User: What stands out on this face of the target, an AraC family transcriptional regulator from Clostridium, is a lone aspartate on a helix among mostly greasy side chains. How does a 63-residue minibinder meet it? These are the starting sequences.
Target: MLKACNLNKNKFYIKDIRIKKVLKLLKDREEISDTIIDDLAKSVFLSKSRLSHLFKEETNISLNSFIVITKIVKTYDYMLEGKNITDASIKAGFYSPSHFATTNKNMFGISANEIRKDIRVIEI
Starting binder: MLIPAVILLLLRLFKRSRKKGSGGSDEILERIKKAVDKTMSPKQKKRLKEALRVAQIWNSVDQ

A model of the two together, with the target as the first chain:
């Protein structure tokens, strides 16, 4: 059932070169800082509001959600590389390991203890 | 459970995009769809649909 919960689209393609640039800049960053949306908007010569609208129009997900999920993924990636939760979360751009844990729980429902257990599961 | 499996799949897609920009996402997306279809609350489904969209976006980055 290929179309069930997946977007029912035959193919997904980003057309706007400004959104492609935003994605490349996000892909290349080790740390996603508090000023990331300002930085991205400046790089493509848009206001934050116009960038957010354009991003959602092109991608069907809000820029904020995209950034939060990407930061969470980067944090897990750093932990798989051997960093502890404190170092991984700060390197990814969270204020603190508590900030990461709260954000991860709000997004995915996983507690701090579950995060440590999940790292072992992710490593297989 | 299903949330750790989604995170694992997102990590694999993220690493492949960083490494090669591979187009092998169809298999990973099917595994995520099966996890979502099994039984999840509407709130969990929304979050997983957002995570699936993030994975699709990163998989579509072709450089």
């Amino acid at each position: 059932m290929l179309k069930a919960c997946n977007l029912n689209k035959n193919k997904f393609y980003i057309k706007d070169i400004r959104i492609k640039k935003v994605l490349k800049l996000l892909k290349d960053r080790e740390e996603i800082s508090d000023t990331i949306i300002d930085d991205l908007a400046k790089s493509v010569f848009l206001s934050k509001s116009r960038l957010s609208h354009l991003f959602k129009e092109e991608t069907n997900i809000s820029l904020n959600s995209f950034i939060v999920i990407t930061k969470i993924v980067k944090t897990y990636d750093y932990m798989l590389e051997g960093k502890n939760i404190t170092d991984a979360s700060i390197k990814a751009g969270f204020y603190s390991p508590s900030h990461f844990a709260t954000t991860n729980k709000n997004m995915f429902g996983i507690s701090a203890n579950e995060i440590r257990k999940d790292i072992r599961v992710i490593e297989i | 459970m299903l949330i750790p499996a989604v995170i694992l799949l997102l990590l694999r897609l993220f690493k492949r995009s960083r490494k090669k920009g591979s187009g092998g996402s169809d298999e990973i997306l099917e595994r995520i769809k099966k996890a979502v279809d099994k039984t999840m609350s509407p709130k969990q489904k929304k979050r997983l649909k957002e995570a699936l969209r993030v994975a699709q976006i990163w998989n579509s980055v072709d450089q």

Advisor: The aspartate is the target's D77, and the binder's helix 1 reaches it with two basic residues, K15 and R18. The rest of helix 1 is greasy: I3, I7, L8, L10, L11 and F14 lie along the target's V73, Y76, F108, I110 and I122. Helix 3 fills a second patch, where I57 and W58 sit among the target's L23, F66 and T70, while R53 reaches F12 and I61. Every structure and outcome here is computed, judged by how favorably a structure prediction model rates each interface; nothing is measured. The starting binder is the first reference, and a design replaces it only if it is predicted to do better.

User: Take K33L + K49F first, two lysines turned greasy, one on helix 2 and one on helix 3. What happens?

Advisor: The modelled interaction is about as strong as before, so the reference stays. Neither lysine has a lasting contact with the target, and neither replacement finds one. Greasy side chains probably add little where there is no target surface to cover.

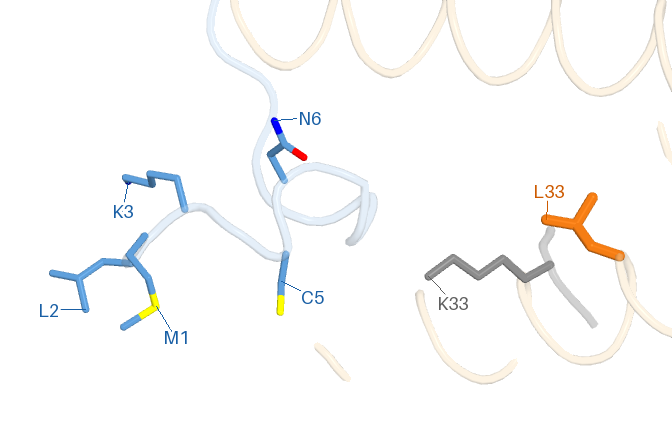
Close-up of K33L, old side chain gray and new one orange, with the target's M1, L2, K3, C5 and N6 in blue. Each close-up shows one of several predicted models, with close polar atoms joined by dashes; the description keeps to bonds found in a majority of the models.

User: And K33Y + R53K, which puts an aromatic on helix 2 and trades one basic residue for another on helix 3?

Advisor: In silico this design performs on a par with the reference, which is kept. Y33 still finds no partner. R53 packs against the target's F12 and I61 and hydrogen-bonds to the backbone of T59; K53 keeps the packing, adds N60 and loses the hydrogen bond. The retained packing may be enough to offset that loss.

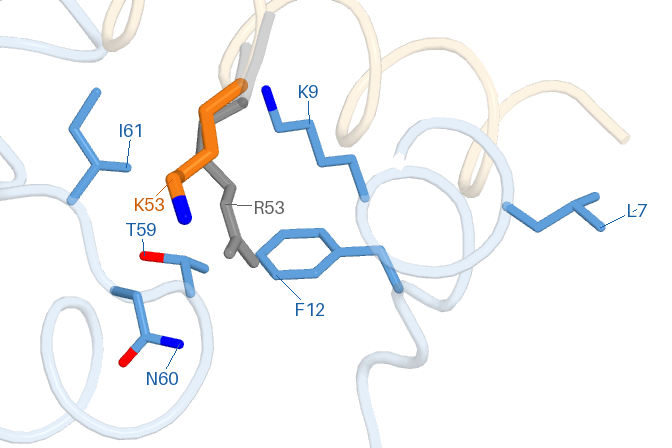
Close-up of R53K with the target's L7, K9, F12, T59, N60 and I61.

User: R18 is one of the two basic residues near D77. What does R18W do?

Advisor: It is neither a better nor a poorer predicted binder, and R18 stays in the reference. The swap gives up the salt bridge with the target's D77, and W18 only grazes K74. Elsewhere the binder's L8 picks up the target's I119 as the pose adjusts. K15 also pairs with D77 in the starting design, which may be why losing one partner costs so little.

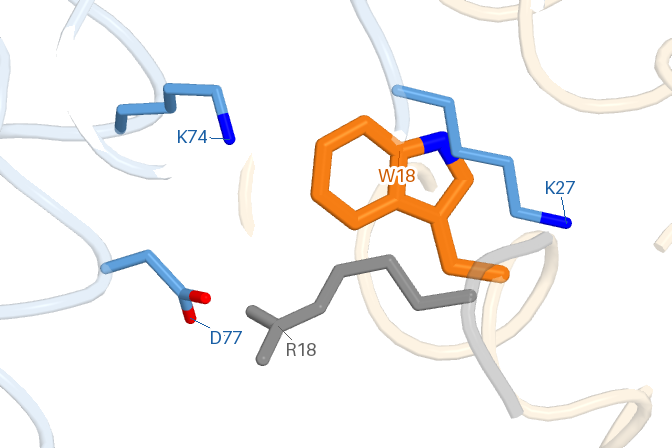
Close-up of R18W with the target's K27, K74 and D77.

User: L10P places a proline within helix 1. Does the design suffer or gain?

Advisor: Neither: predicted binding is essentially unchanged, and the reference carries on with L10. The leucine's packing on the target's V73 disappears and P10 makes no lasting contact, while the binder's A5 gains one with I122. Proline usually disfavors the middle of a helix, so a level result is surprising, and the contacts don't fully explain it.

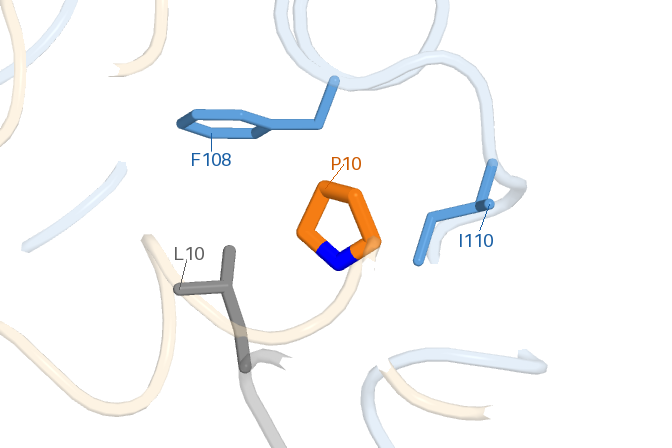
Close-up of L10P, the old binder laid onto the new pose, with the target's F108 and I110.

User: What about K33G + V54A, a glycine on helix 2 and a smaller side chain on helix 3?

Advisor: The computed interaction neither strengthens nor weakens noticeably, so neither swap is adopted. G33 touches nothing, as K33 did. A54 still packs on the target's F66 and I69, just as V54 does, although R53 loses its hydrogen bond to the backbone of T59 and L8 gains D118. A small greasy side chain seems sufficient at position 54, at least in this pair.

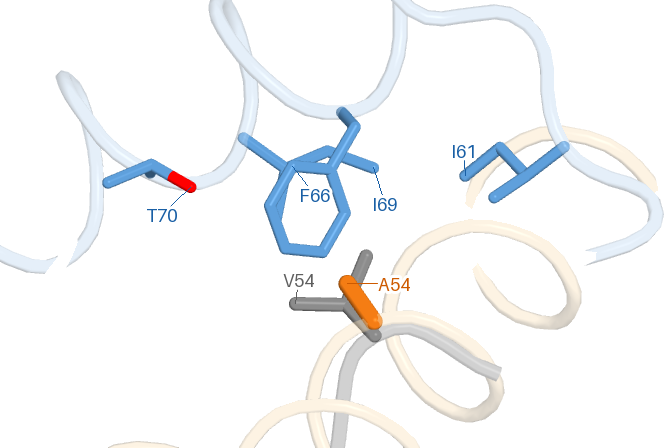
Close-up of V54A with the target's I61, F66, I69 and T70.

User: E30D + I57V makes two conservative changes, on helices 2 and 3. Is that enough to matter?

Advisor: Not by the predictions, which rate it level with the reference, and the reference stands. Residue 30 has no lasting target contact in either form. V57 keeps all four of I57's neighbors on the target, F12, L23, T59 and F66. The two side chains are similarly greasy and differ little in size, which fits a level outcome.

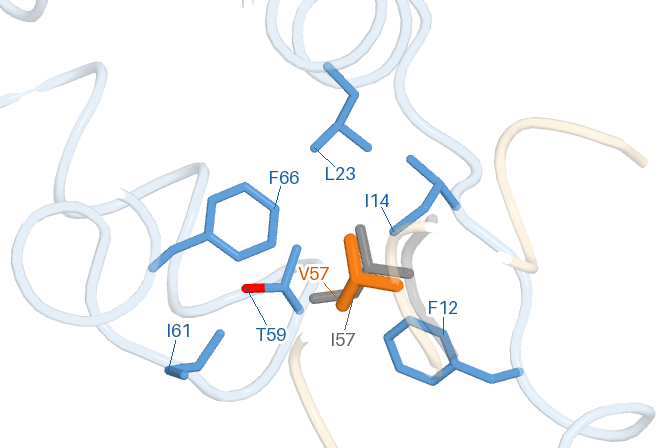
Close-up of I57V with the target's F12, I14, L23, T59, I61 and F66.

User: Back to position 18, now with the charge reversed: R18D. How does it fare?

Advisor: Its predicted binding matches the reference's, which is not replaced. The salt bridge with the target's D77 is gone, and D18 settles away from the target. Two acids would repel each other at close range, so the lack of contact makes sense. With R18W also level, the salt bridge made by R18 looks dispensable in the model.

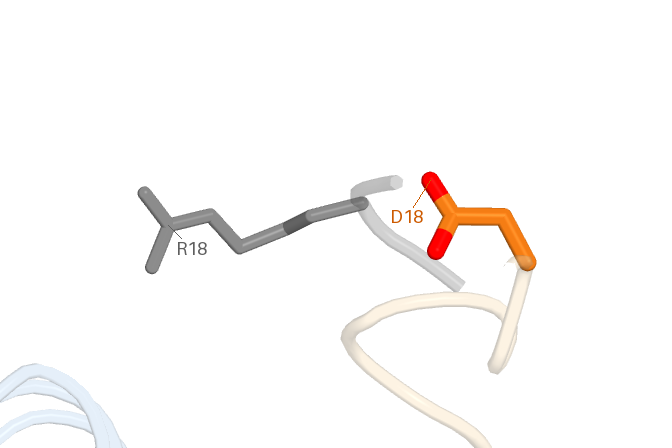
Close-up of R18D, the old binder laid onto the new pose, with no target residue close enough to draw.

User: R53M removes the charge at position 53 but keeps a long side chain. Outcome?

Advisor: This design also ties with the reference in silico, and R53 is retained. M53 packs only on the target's N60, giving up F12, I61 and the hydrogen bond to the backbone of T59. Since K53 came out level too, the model does not seem to depend on that hydrogen bond, though the contacts don't show what compensates for the lost packing.

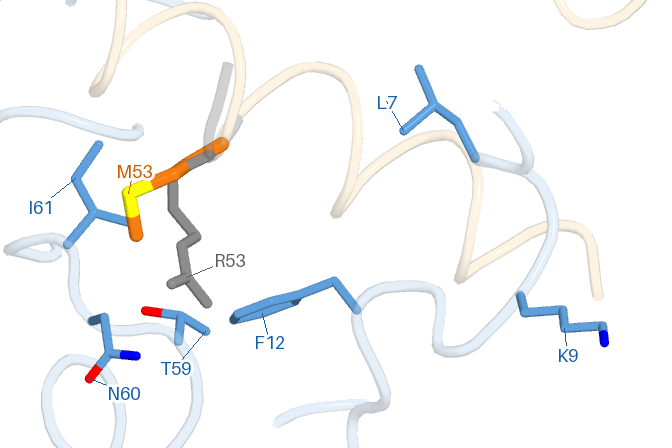
Close-up of R53M with the target's L7, K9, F12, T59, N60 and I61.

User: Next, L10V + R47Q trims a leucine on helix 1 and takes a charge off helix 3. Better or poorer?

Advisor: No clear difference is predicted, so both original residues remain. V10 no longer reaches the target's V73. Q47 still packs on M107 but loses R47's hydrogen bond to that residue's backbone. As with L10P, contact between residue 10 and V73 appears optional.

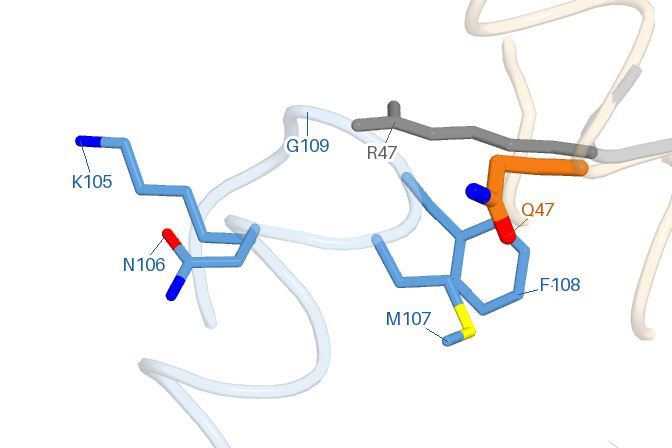
Close-up of R47Q with the target's K105, N106, M107, F108 and G109.

User: A5M swaps a tiny side chain on helix 1 for a long, flexible one. What does the model say?

Advisor: A5M is a better predicted binder and becomes the new reference. A5 has no lasting contact in the starting pose, while M5 lightly touches the target's I122. The longer greasy side chain may cover a little more of that greasy neighbor, but the contact is slight and the whole pose moves, so the explanation is tentative.

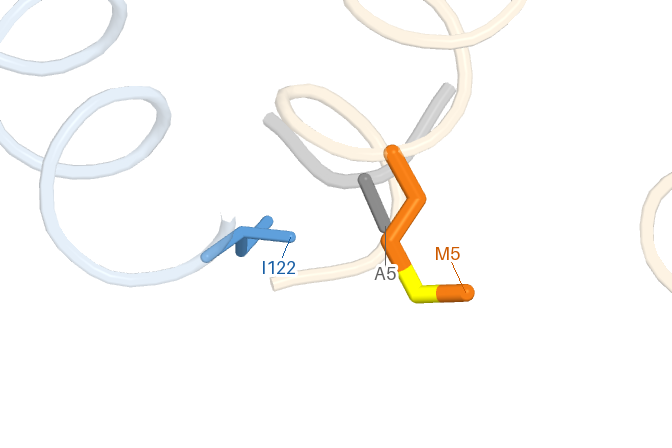
Close-up of A5M with the target's I122.

User: With M5 in place, consider W58Q, a polar amide for the tryptophan on helix 3.

Advisor: The swap is predicted to impair binding, and W58 stays. In the reference, W58 packs on the target's L23, K27 and F66. With Q58, the model gives no placement reliable enough to read contacts from. Glutamine is smaller and polar, so it is probably a poor replacement for a broad aromatic surface in this greasy patch.

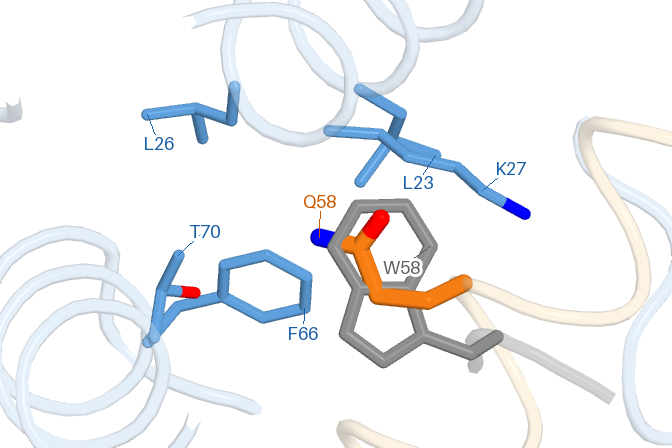
Close-up of W58Q with the target's L23, L26, K27, F66 and T70.

User: E50K reverses a charge on helix 3. Does that help or hurt?

Advisor: The modelled interaction gets stronger, and K50 joins M5 in the reference. Both E50 and K50 pack on the target's I61, and R47 even loses its packing on M107. Lysine's longer greasy stem might cover I61 better, but the listed contacts don't account for the gain.

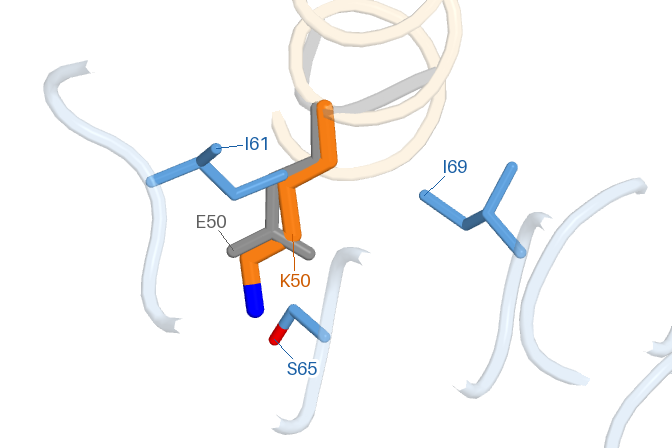
Close-up of E50K with the target's I61, S65 and I69.

User: Now A51M + W58Q, a larger greasy residue and the amide together on helix 3?

Advisor: This design underperforms by a wide margin in silico, and the reference is unchanged. A51 lies close to the target's I69 and F108, and W58 packs on L23, K27 and F66; the new pair has no dependable modelled pose. Losing the tryptophan's aromatic surface probably contributes, as W58Q alone also did worse, but the share due to A51M can't be separated.

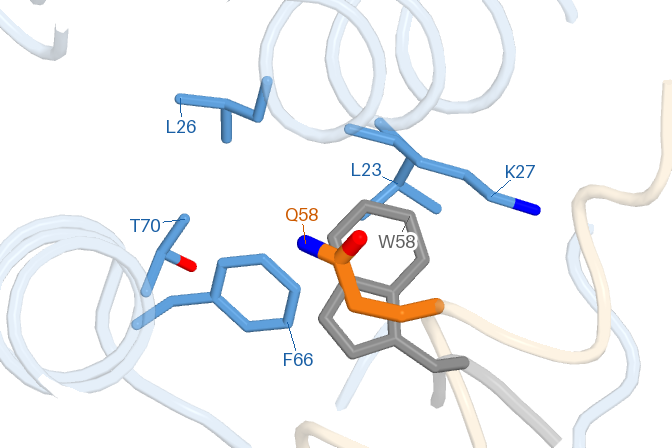
Close-up of W58Q, here combined with A51M, with the target's L23, L26, K27, F66 and T70.

User: Q44F + I57Y adds two aromatics to helix 3. What follows?

Advisor: It is a poorer predicted binder, so Q44 and I57 are kept. That happens despite new contacts: F44 packs on the target's M107, F108 and G109, and Y57 reaches I14 and I61 and hydrogen-bonds to the backbone of T59. Y57 does lose L23. Tyrosine's extra bulk may fit poorly where isoleucine sat, but the swaps came together and the contacts don't settle it.

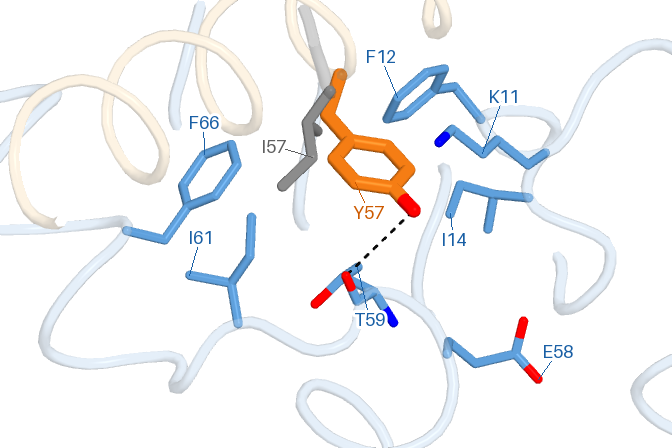
Close-up of I57Y with the target's K11, F12, I14, E58, T59, I61 and F66.

User: F14Q replaces the phenylalanine on helix 1 with an amide. How does it come out?

Advisor: Predicted binding is severely impaired, and F14 remains. In the reference it packs on the target's K27, T70, V73 and K74; Q14 keeps none of these. M1 and I3 also lose contacts, with I122 and with I110 and I115, and the few gains elsewhere don't compensate. A polar side chain probably can't replace the greasy, aromatic surface that F14 supplies.

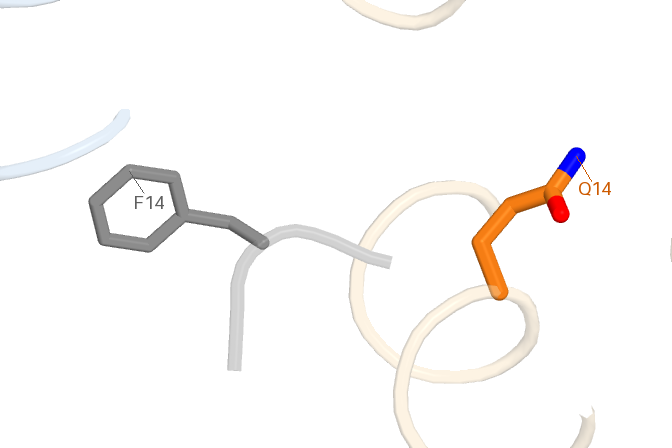
Close-up of F14Q, the old binder laid onto the new pose, with no target residue close enough to draw.

User: Position 5 again, with something much larger: M5W?

Advisor: The modelled interaction becomes far weaker, so M5 holds its place. W5 brushes the target's I122 much as M5 does, yet the pose moves and M1, I3 and I7 lose packing on I122 and I115. Tryptophan is probably too bulky here, whereas methionine is long but slim.

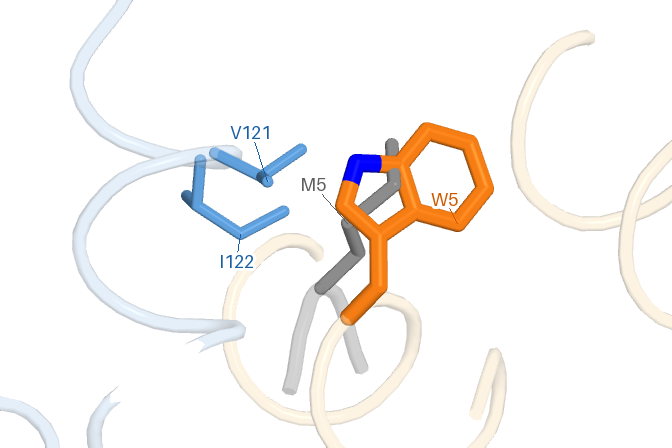
Close-up of M5W, the old binder laid onto the new pose, with the target's V121 and I122.

User: W58L keeps position 58 greasy but drops the aromatic ring. Is that a fair substitute?

Advisor: Not in silico, where it falls far behind the reference, and W58 is kept. L58 still packs on the target's K27, F66 and T70 and gains L26, but loses L23. On helix 1, M1, I3 and I7 each lose a contact with I122, I115 or I119. Being greasy seems insufficient at this position; the tryptophan's size and aromatic surface probably matter too.

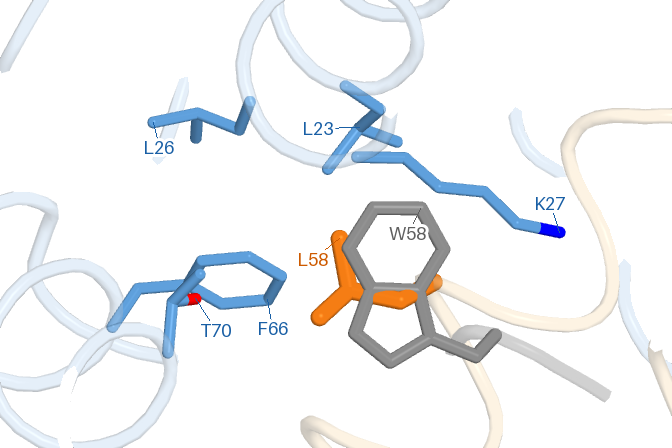
Close-up of W58L with the target's L23, L26, K27, F66 and T70.

User: L8F + L11V enlarges one helix 1 residue and trims another. What is the result?

Advisor: The pair outperforms the reference in silico and is carried forward alongside M5 and K50. F8 packs on the target's I119 and I122, as L8 did. V11 keeps D77 and exchanges V73 for Y76. An aromatic ring offers more surface to the two isoleucines, which may help, but neither swap was modelled alone, so the credit is shared.

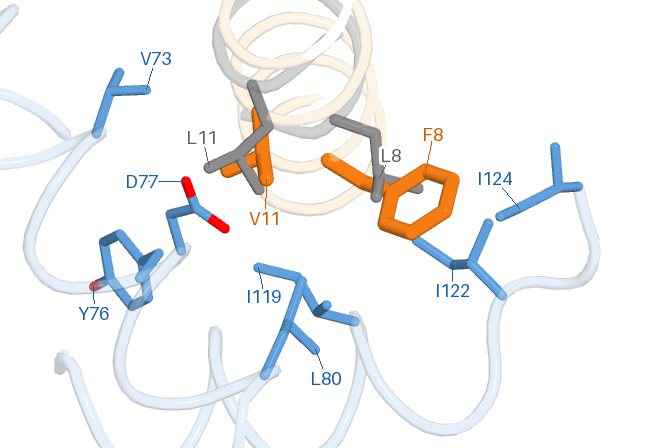
Close-up of L8F and L11V with the target's V73, Y76, D77, L80, I119, I122 and I124.

User: In this updated reference, what does W58Q do?

Advisor: It is predicted to weaken binding drastically, and W58 stays. This time Q58 has a readable pose: it packs on the target's K27 and F66 and hydrogen-bonds to the backbone of L23, but L26 and T70 are lost. One polar contact apparently doesn't repay the missing aromatic surface.

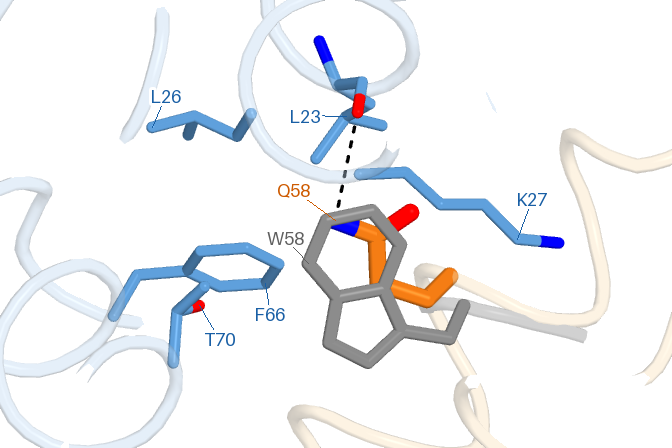
Close-up of W58Q in the updated reference, with the target's L23, L26, K27, F66 and T70.

User: Which design is the overall best, then?

Advisor: It is the starting binder with A5M, E50K, L8F and L11V, and its predicted binding is far stronger than the start's.
Best design: MLIPMVIFLLVRLFKRSRKKGSGGSDEILERIKKAVDKTMSPKQKKRLKKALRVAQIWNSVDQ

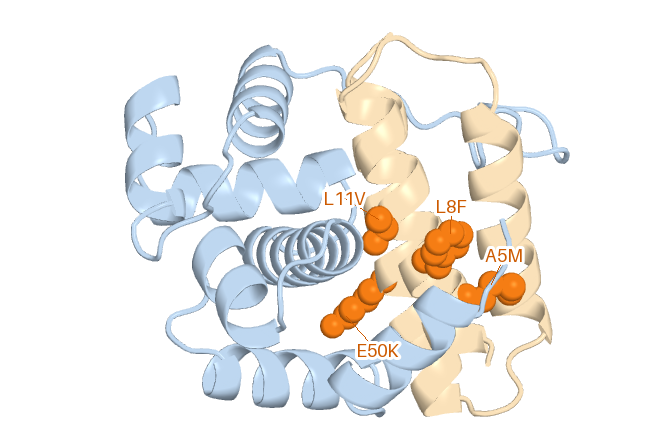
The whole complex, target pale blue and binder pale orange, with the side chains that differ from the start shown as orange spheres.

User: So what does this target want from a binder?

Advisor: The predictions favor two greasy contact areas. On helix 3, position 58 calls for tryptophan beside the target's L26, K27, F66 and T70: glutamine and leucine both did worse. Position 57 suits a mid-sized greasy residue near F12, L23 and F66; valine held level alongside E30D, while tyrosine lost ground alongside Q44F, so that limit is less certain.

On helix 1, position 14 wants a greasy side chain, with phenylalanine the only one modelled, against V73 and K74. Position 5 favors methionine over both alanine and the much poorer tryptophan. Phenylalanine at 8 and valine at 11 work as a pair facing I119, I122, Y76 and D77, though their separate worth is unknown. Lysine beats glutamate at position 50 by I61, for reasons the contacts leave open.

As for D77, K15 still forms a salt bridge with it in the best design, but no swap tested K15. R18's own bridge looks dispensable, since tryptophan and aspartate both held level. Positions 10 and 53 are also forgiving in the swaps modelled.

What to avoid, by these predictions, is a polar amide at 14 or 58, an oversized ring at 5, and the assumption that more contacts mean stronger binding: Q44F + I57Y gained several and still came out poorer.